Designing a minibinder against pyroglutamyl-peptidase 1-like

The starting design was a helical minibinder of 76 residues, and it sat against a surface made largely of loops on pyroglutamyl-peptidase 1-like from Atheta coriaria. Every structure and outcome here was predicted by computer, and none was tested experimentally.

Target sequence: MLEKTILVTGFGPFRDHDINASWQAVQLLDASDFAGYKLVKHEVPVTYDYIDKNIARLWEEHKPIFVLHVGLAEGVNVVRLESLARRKFYQKADASGALHPTEEVCPADKGPLVHIPQIDVGRIVGELDSDQLRFIESTEAGLYLCEYIFYTSMNIDNSRILFTHVPNVDEPYSVEELARGLTMIIHSALQQLEENENNNDK

Starting binder sequence: MAKLTPEEAIEKLKKKLVEEGLISEKSADLLIKRVYKNYGPGASDKVIDSLKRLLDQVDPKYIEIVEEFIEEYKAQ

Backbone model:
């Protein structure tokens, strides 16, 4: 039987970040915490071109049962789960200095203006938020590469995808604490996916 | 004409937003379901407000379409 794949991405270097905290946390995810699944980790360059050319390929190649994209949110001190992404208004230059030629992930006939994930973000936040590790829900992913990749993946399949913004390492959480938070998110999402499959198999 | 129930008004607004390409029908249904979960089955005004908030992130012309609908609903 084919092994069920979890695909997790973090972002590559950008501006003052020689090593992006999102990628650092993803690298610490331990395959032993996901027995019965194959854990695939990818570093994503902070460029529109890479996302346009490669994210659909990752979905097709790995056929993941769950995708988690992870990005760094500077100036925050909590773990954020994003609950929507917009198709248009991408006006900032990426890490290569390139502007997006149309400022949109896709033309209007290829996707709605807004996607939301089918996995219940509010439920995850309610389950996981604690004094030891704070989680919040957000509707503002920032209209940059984080929101861009989130919309891109949801436009492929919004039923098995989430996006998490993490704070910078040690501001206030260690990279180990961030990785544990990602593990907790993945476990909660997988539980919802199992519930949804059981309801739909009849 | 017969007055719309709150549920009928929400369905009509949802249909308009989907026709305009703002949100998929599946995503709209999820949003509506989650608002009722959070505020209870009598929270139709909260559902309408949540659908309107999606529009705050979009082109003003879509906001006008929804606001015209909301005013017509409240005027009945």
């Amino acid at each position: 039987m084919l092994e069920k794949t979890i695909l997790v991405t973090g972002f590559g270097p950008f501006r003052d970040h020689d090593i992006n905290a999102s990628w650092q946390a993803v690298q610490l995810l331990d395959a032993s915490d996901f027995a019965g699944y194959k854990l695939v980790k990818h570093e994503v360059p902070v460029t529109y071109d890479y996302i346009d050319k490669n994210i659909a390929r990752l979905w097709e190649e790995h056929k993941p049962i769950f995708v988690l994209h992870v990005g760094l949110a500077e100036g925050v001190n909590v773990v954020r789960l994003e609950s929507l992404a917009r198709r248009k208004f991408y006006q900032k230059a990426d890490a290569s200095g390139a502007l997006h030629p149309t400022e949109e992930v896709c033309p209007a006939d290829k996707g709605p203006l807004v996607h939301i994930p089918q996995i219940d973000v509010g439920r995850i936040v309610g389950e996981l938020d604690s004094d030891q590790l704070r989680f919040i829900e957000s509707t503002e992913a920032g209209l940059y590469l984080c929101e861009y990749i989130f919309y891109t993946s949801m436009n492929i399949d919004n039923s098995r995808i989430l996006f998490t913004h993490v704070p910078n390492v040690d501001e206030p959480y260690s990279v180990e604490e961030l990785a544990r938070g990602l593990t907790m998110i993945i476990h909660s999402a997988l539980q919802q996916l199992e519930e949804n499959e059981n309801n739909n198999d009849k | 004409m017969a007055k719309l129930t709150p549920e009928e008004a929400i369905e009509k607004l949802k249909k308009k937003l989907v026709e305009e390409g703002l949100i998929s029908e599946k995503s709209a249904d999820l949003l509506i379901k989650r608002v009722y979960k959070n505020y209870g089955p009598g929270a139709s005004d909260k559902v309408i407000d949540s659908l309107k908030r999606l529009l705050d992130q979009v082109d003003p012309k879509y906001i006008e379409i929804v606001e015209e609908f909301i005013e017509e609903y409240k005027a009945q």

In a binder loop, Gly21 and Leu22 made backbone-to-backbone hydrogen bonds with the target, both to Leu113 and Leu22 also to Val114. The binder's Leu22, Val58 and Tyr62 gathered around that same Leu113. Along the second helix, Ser27 rested on the target's Ile116, and Lys26 and Leu30 on its Gln118. The binder's Arg34 hydrogen-bonded to the target backbone from Pro117 to Ile119, while Lys37 formed a salt bridge with Asp120. From the third helix, Leu54 lay against the target's Leu84 and Gln57 hydrogen-bonded to its Glu140.

Each candidate was made by substituting binder residues in the template, meaning the best design so far, and was compared with that template.

Candidate 1 carried L30V and S50Q, and it ranked better than the starting design. The smaller Val30 lay against the target's Gln118, as leucine had, while position 50 made no lasting contact as either serine or glutamine. The binder's Ser27 gained a hydrogen bond to the backbone of Ile116, and Gln57 gained one to Thr139, although Lys26 left Gln118. A shorter side chain may have let the helix settle differently, but neither substitution was tried alone. This became the template.

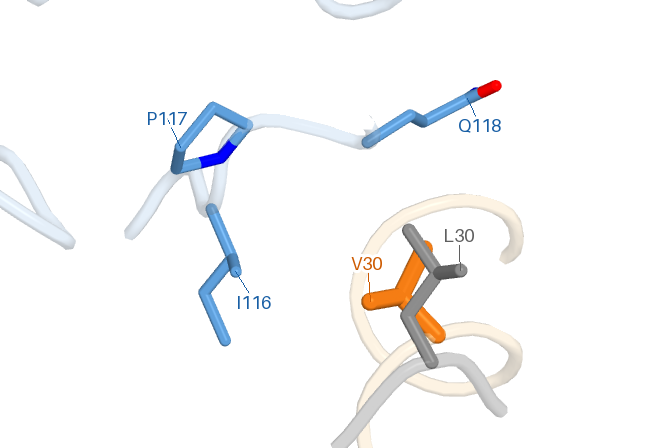
L30V beside the target's Ile116, Pro117 and Gln118, with the old side chain in gray, the new one in orange and target residues in blue. Each close-up shows one of several predicted models, with close polar atoms joined by dashes; the discussion ignores those that don't recur across predictions.

Candidate 2 combined L22V, R34V and L54P, and ranked far worse. In the template, Leu22 had paired with the backbone of the target's Val114, Leu54 had rested on that valine, and Arg34 had bonded to the backbone of Gln118 and Ile119. The candidate could not be placed reliably on the target. Valine has neither arginine's reach nor its side-chain hydrogen bond donors, and proline tends to break a helix, so there was more than one plausible cause.

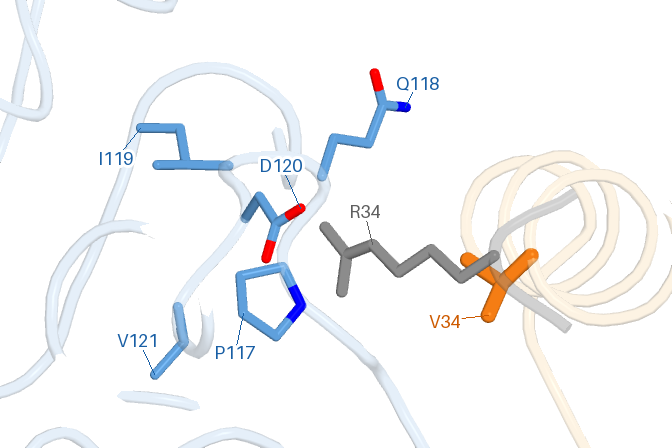
R34V near the target's Pro117 through Val121, with the variant overlaid on the earlier design's pose.

Candidate 3, with I23D and V30D, was expected to be a much weaker binder. Ile23 had only grazed the target's Pro112, Val114 and Ile116, and Val30 had leaned on Gln118. With the aspartates, no dependable binding mode emerged. Burying a carboxylate is costly without a partner to offset the loss of water, which may have counted against either position.

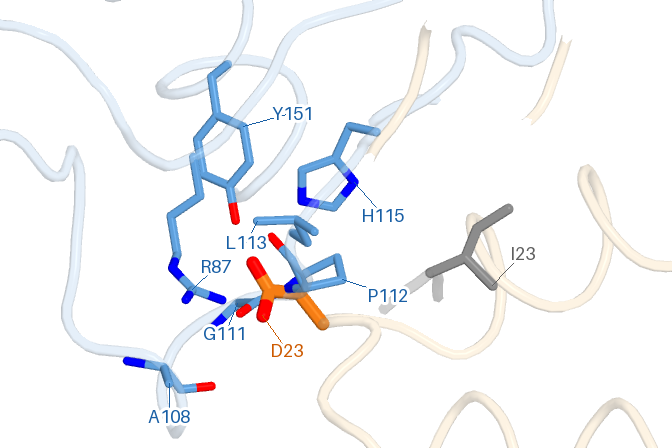
I23D near the target's Arg87, Pro112, Leu113 and His115, with the variant overlaid on the earlier design's pose.

Candidate 4 introduced V30P and L54V, and it too ranked far below the template. The original residues had touched the target's Gln118 and Val114, respectively, and the position of the altered binder was uncertain. Proline lacks the backbone NH needed within a helix, and valine might have been too short at position 54.

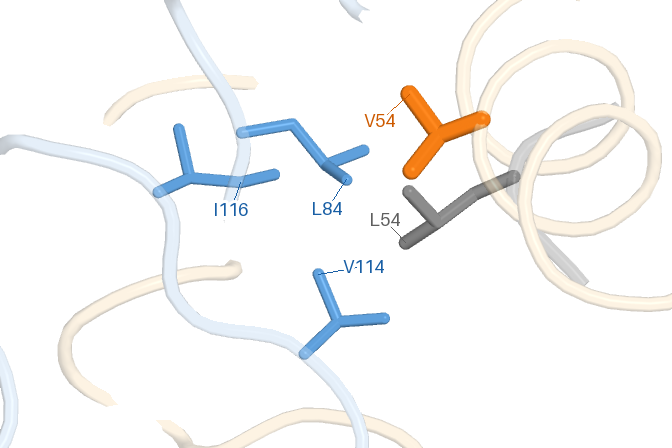
L54V with the target's Leu84, Val114 and Ile116.

Candidate 5 brought in L22F, L31Y and K37F, and the prediction was for weaker binding. Leu22 had bonded to the target's Val114 backbone, whereas Leu31 and Lys37 had only brushed Ile116 and Asp120. The prediction settled on no trustworthy arrangement. The rings may have been too bulky, and phenylalanine removed a positive charge near the target's aspartate, but these effects could not be separated.

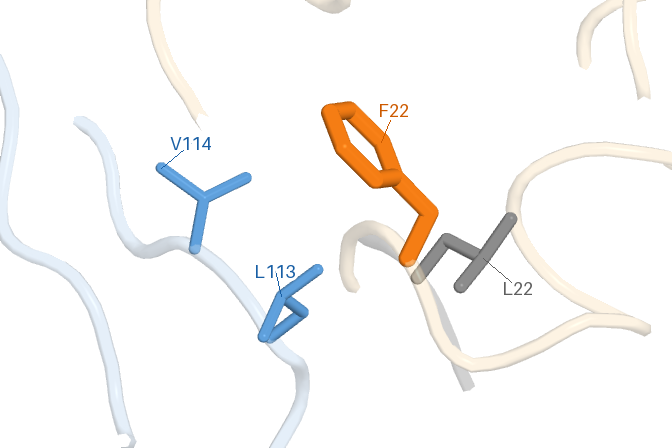
L22F beside the target's Leu113 and Val114.

Candidate 6 carried P41S, R53K and I63L, and was expected to be a stronger binder. None of these positions held a persistent contact with the target, before or after, so the contacts did not explain the gain. An effect on the binder's own fold was possible, since serine frees a loop from proline's constraint and leucine suits helices better than isoleucine. All three substitutions passed into the template.

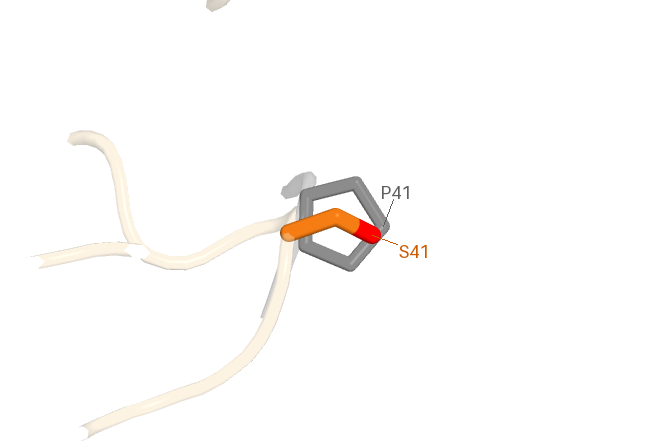
P41S, with no target residue close enough to be drawn.

Candidate 7 had the single substitution Y62M, and ranked worse. Tyrosine in the fourth helix had packed against the target's Leu113, which methionine scarcely reached. The binder's Leu54 shifted from Val114 to Leu84, Val58 also met Leu84, and Asp59 gained a salt bridge with the target's Lys88. Those additions apparently did not make up for the loss, suggesting that a broad, rigid ring covered Leu113 better than a flexible chain.

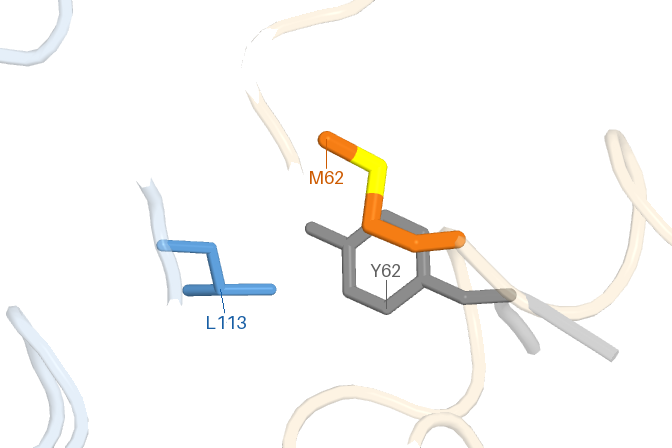
Y62M next to the target's Leu113.

Candidate 8 joined S24F and Q57L to Y62M, and came out far worse in the ranking. Phe24 rested on the target's Pro112 and His115, which serine had hardly touched, and Leu22 added a backbone bond to Leu113. However, Leu57 lay on the target's Leu84 in place of glutamine's hydrogen bonds to Thr139 and Glu140. Met62 again made little contact with Leu113, and Ser27 no longer packed on Ile116. The new nonpolar contacts seemed a poor exchange, though Y62M was already known to cost something alone.

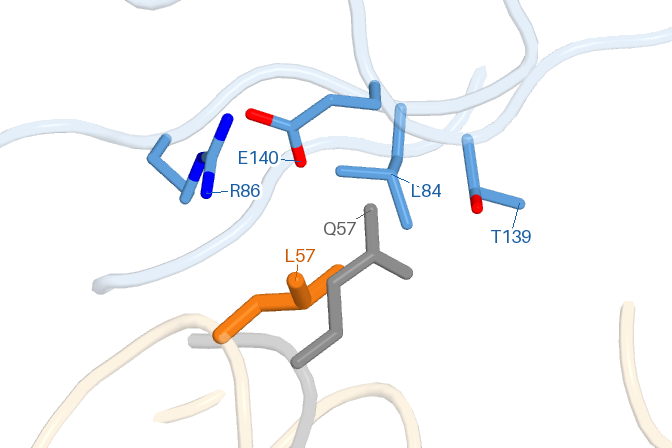
Q57L among the target's Leu84, Arg86, Thr139 and Glu140.

For candidate 9, with S24G, L31I and R34M, much weaker binding was predicted. In the template, Ser24 had been at the fringe of the interface, Leu31 had lain against the target's Ile116, and Arg34 had formed a salt bridge with Asp120. The candidate had no well-defined placement. Methionine keeps much of arginine's length but none of its charge, a possible cause alongside a looser loop at Gly24 and altered branching at Ile31.

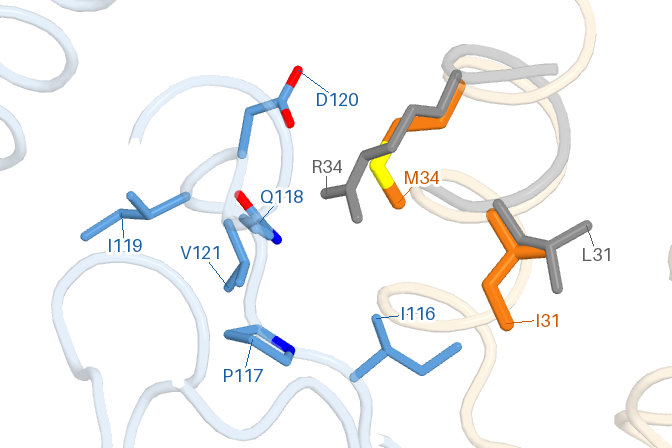
R34M and L31I along the target's Ile116 through Val121, with the variant overlaid on the earlier design's pose.

Candidate 10 combined S27M, V30Q and Q57E, and ranked much worse. Ser27 had bonded to the backbone of the target's Ile116, Val30 had touched Gln118, and Gln57 had bonded to Thr139 and Glu140. Where the new binder sat was unclear. Methionine lacks serine's hydroxyl, glutamine put a longer polar chain at position 30, and Glu57 would have faced the like charge of Glu140. Any of these might have contributed.

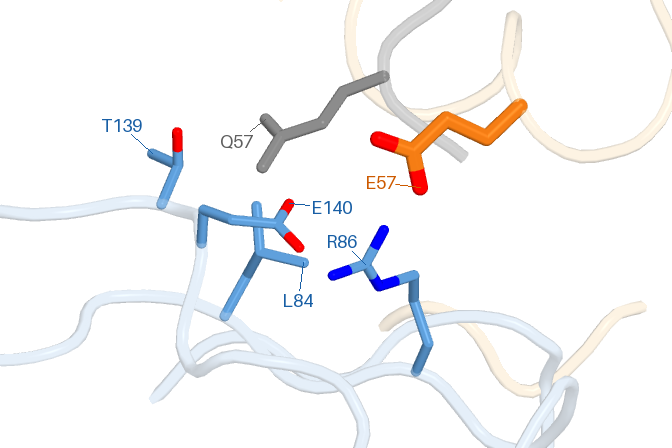
Q57E near the target's Leu84, Arg86, Thr139 and Glu140, with the variant overlaid on the earlier design's pose.

Candidate 11 changed only one residue, R34Y, and was expected to be a far weaker binder. Arginine's packing and salt bridge with the target's Asp120 disappeared. The binder took up a different pose, with Tyr34 against the target's Leu84, Arg86 and Thr139. Because the substitution stood alone, it gave the clearest sign that arginine helped set the binder's orientation, probably through its charge and hydrogen bonds.

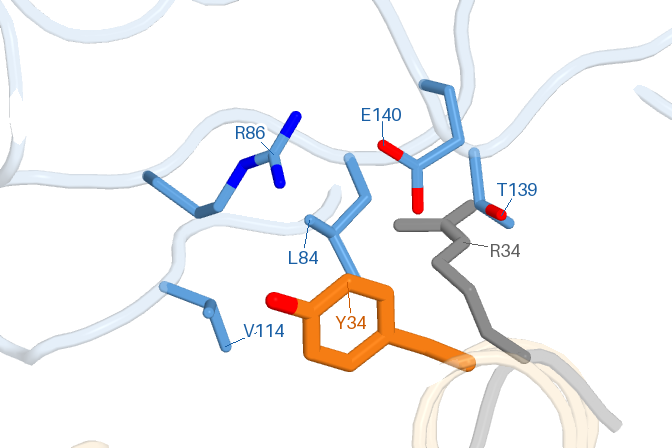
R34Y with the target's Leu84, Arg86, Val114, Thr139 and Glu140, the old binder overlaid on the new pose.

Candidate 12 made the conservative substitution L22I, and ranked far better. Like leucine, Ile22 packed on the target's Leu113 and bonded to the backbone of Val114, but it added a backbone bond to Leu113. The binder's Lys26 regained Gln118, Val30 reached Ile116, and Asp59 formed a salt bridge with Lys88. Isoleucine branches close to the backbone and favors extended conformations, so it may have held the loop in a good shape for pairing. This became the template.

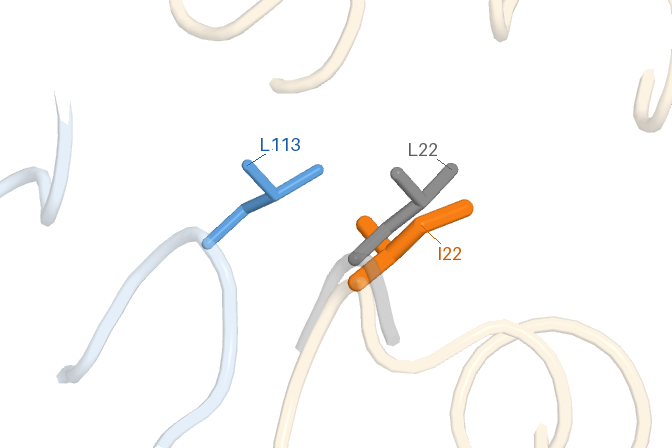
L22I against the target's Leu113.

Candidate 13 paired the reversal I22L with V47S, and fell far below the template in the ranking. The binder moved to another pose, where residue 22 lost both its backbone bonds and its packing on the target's Leu113. Position 47 stayed clear of the target. Since the previous template had kept its place with Leu22, the move pointed to V47S, perhaps through disturbed packing inside the binder.

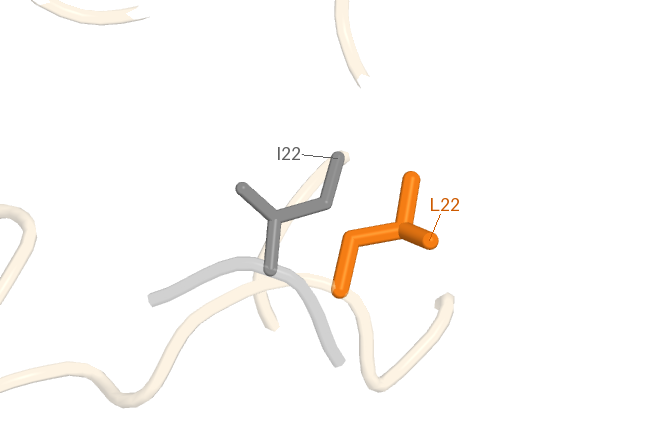
I22L with the old binder overlaid on the new pose and no target residue near enough to be drawn.

Candidate 14 carried I22L, D56E and Q57K, and its expected binding was much weaker. Leu22 kept both backbone bonds but no longer packed on the target's Leu113, and position 56 remained out of contact. Lys57 formed a salt bridge with Glu140 and a hydrogen bond to Thr139, but lost glutamine's contact with Leu84 and its bond to the Thr139 backbone. Undoing L22I could have explained much of the drop, so lysine's own effect remained uncertain.

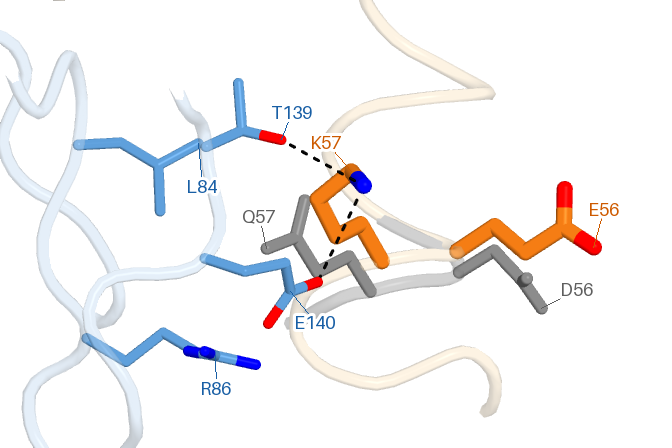
Q57K and D56E near the target's Leu84, Arg86, Thr139 and Glu140.

Candidate 15 tried Y62M on the Ile22 template, and ranked far worse. Where tyrosine had covered the target's Leu113, methionine made no lasting contact. The binder's Val30 left Ile116, and Arg34 traded a salt bridge with Glu137 for hydrogen bonds to the backbone of Pro117 through Ile119. As in candidate 7, removing the ring appeared to rearrange contacts well beyond its own position.

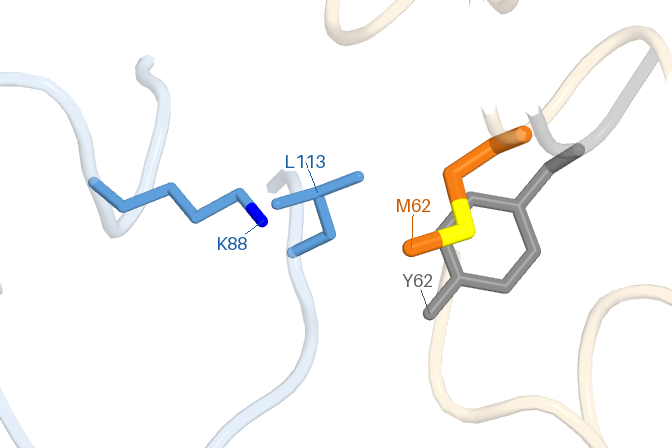
Y62M with the target's Lys88 and Leu113.

The best design overall was candidate 12, which carried L22I, L30V, P41S, S50Q, R53K and I63L. It ranked far better than the starting design, and its interface was predicted with confidence.

Final binder sequence: MAKLTPEEAIEKLKKKLVEEGIISEKSADVLIKRVYKNYGSGASDKVIDQLKKLLDQVDPKYLEIVEEFIEEYKAQ

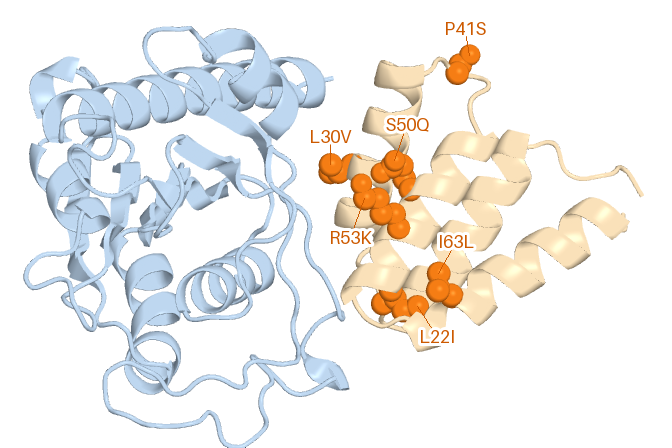
The whole final complex, with the target in pale blue, the binder in pale orange and side chains that differ from the start as orange spheres.

For this target, the predictions favored a binder loop that paired its backbone with Leu113 and Val114, with isoleucine at binder position 22. They favored nonpolar cover for those two target residues, from the ring of Tyr62 and from Ile23, Leu54 and Val58. In the best design, the second helix set a small hydrogen-bonding Ser27 and the aliphatic Val30 and Leu31 against the target's Ile116.

Around that patch, the predictions favored polar partners: the binder's Arg34 and Lys37 for the target's Glu137 and Asp120, the amide of Gln57 for Thr139 and Glu140, and Asp59 for Lys88. The clearest things to avoid were methionine for Tyr62 and tyrosine for Arg34. With less certainty, since they came with other substitutions, the predictions also disfavored other uncharged residues at 34, prolines within the helices, aspartates at 23 and 30, aromatic rings at 22, 31 and 37, and serine at 47.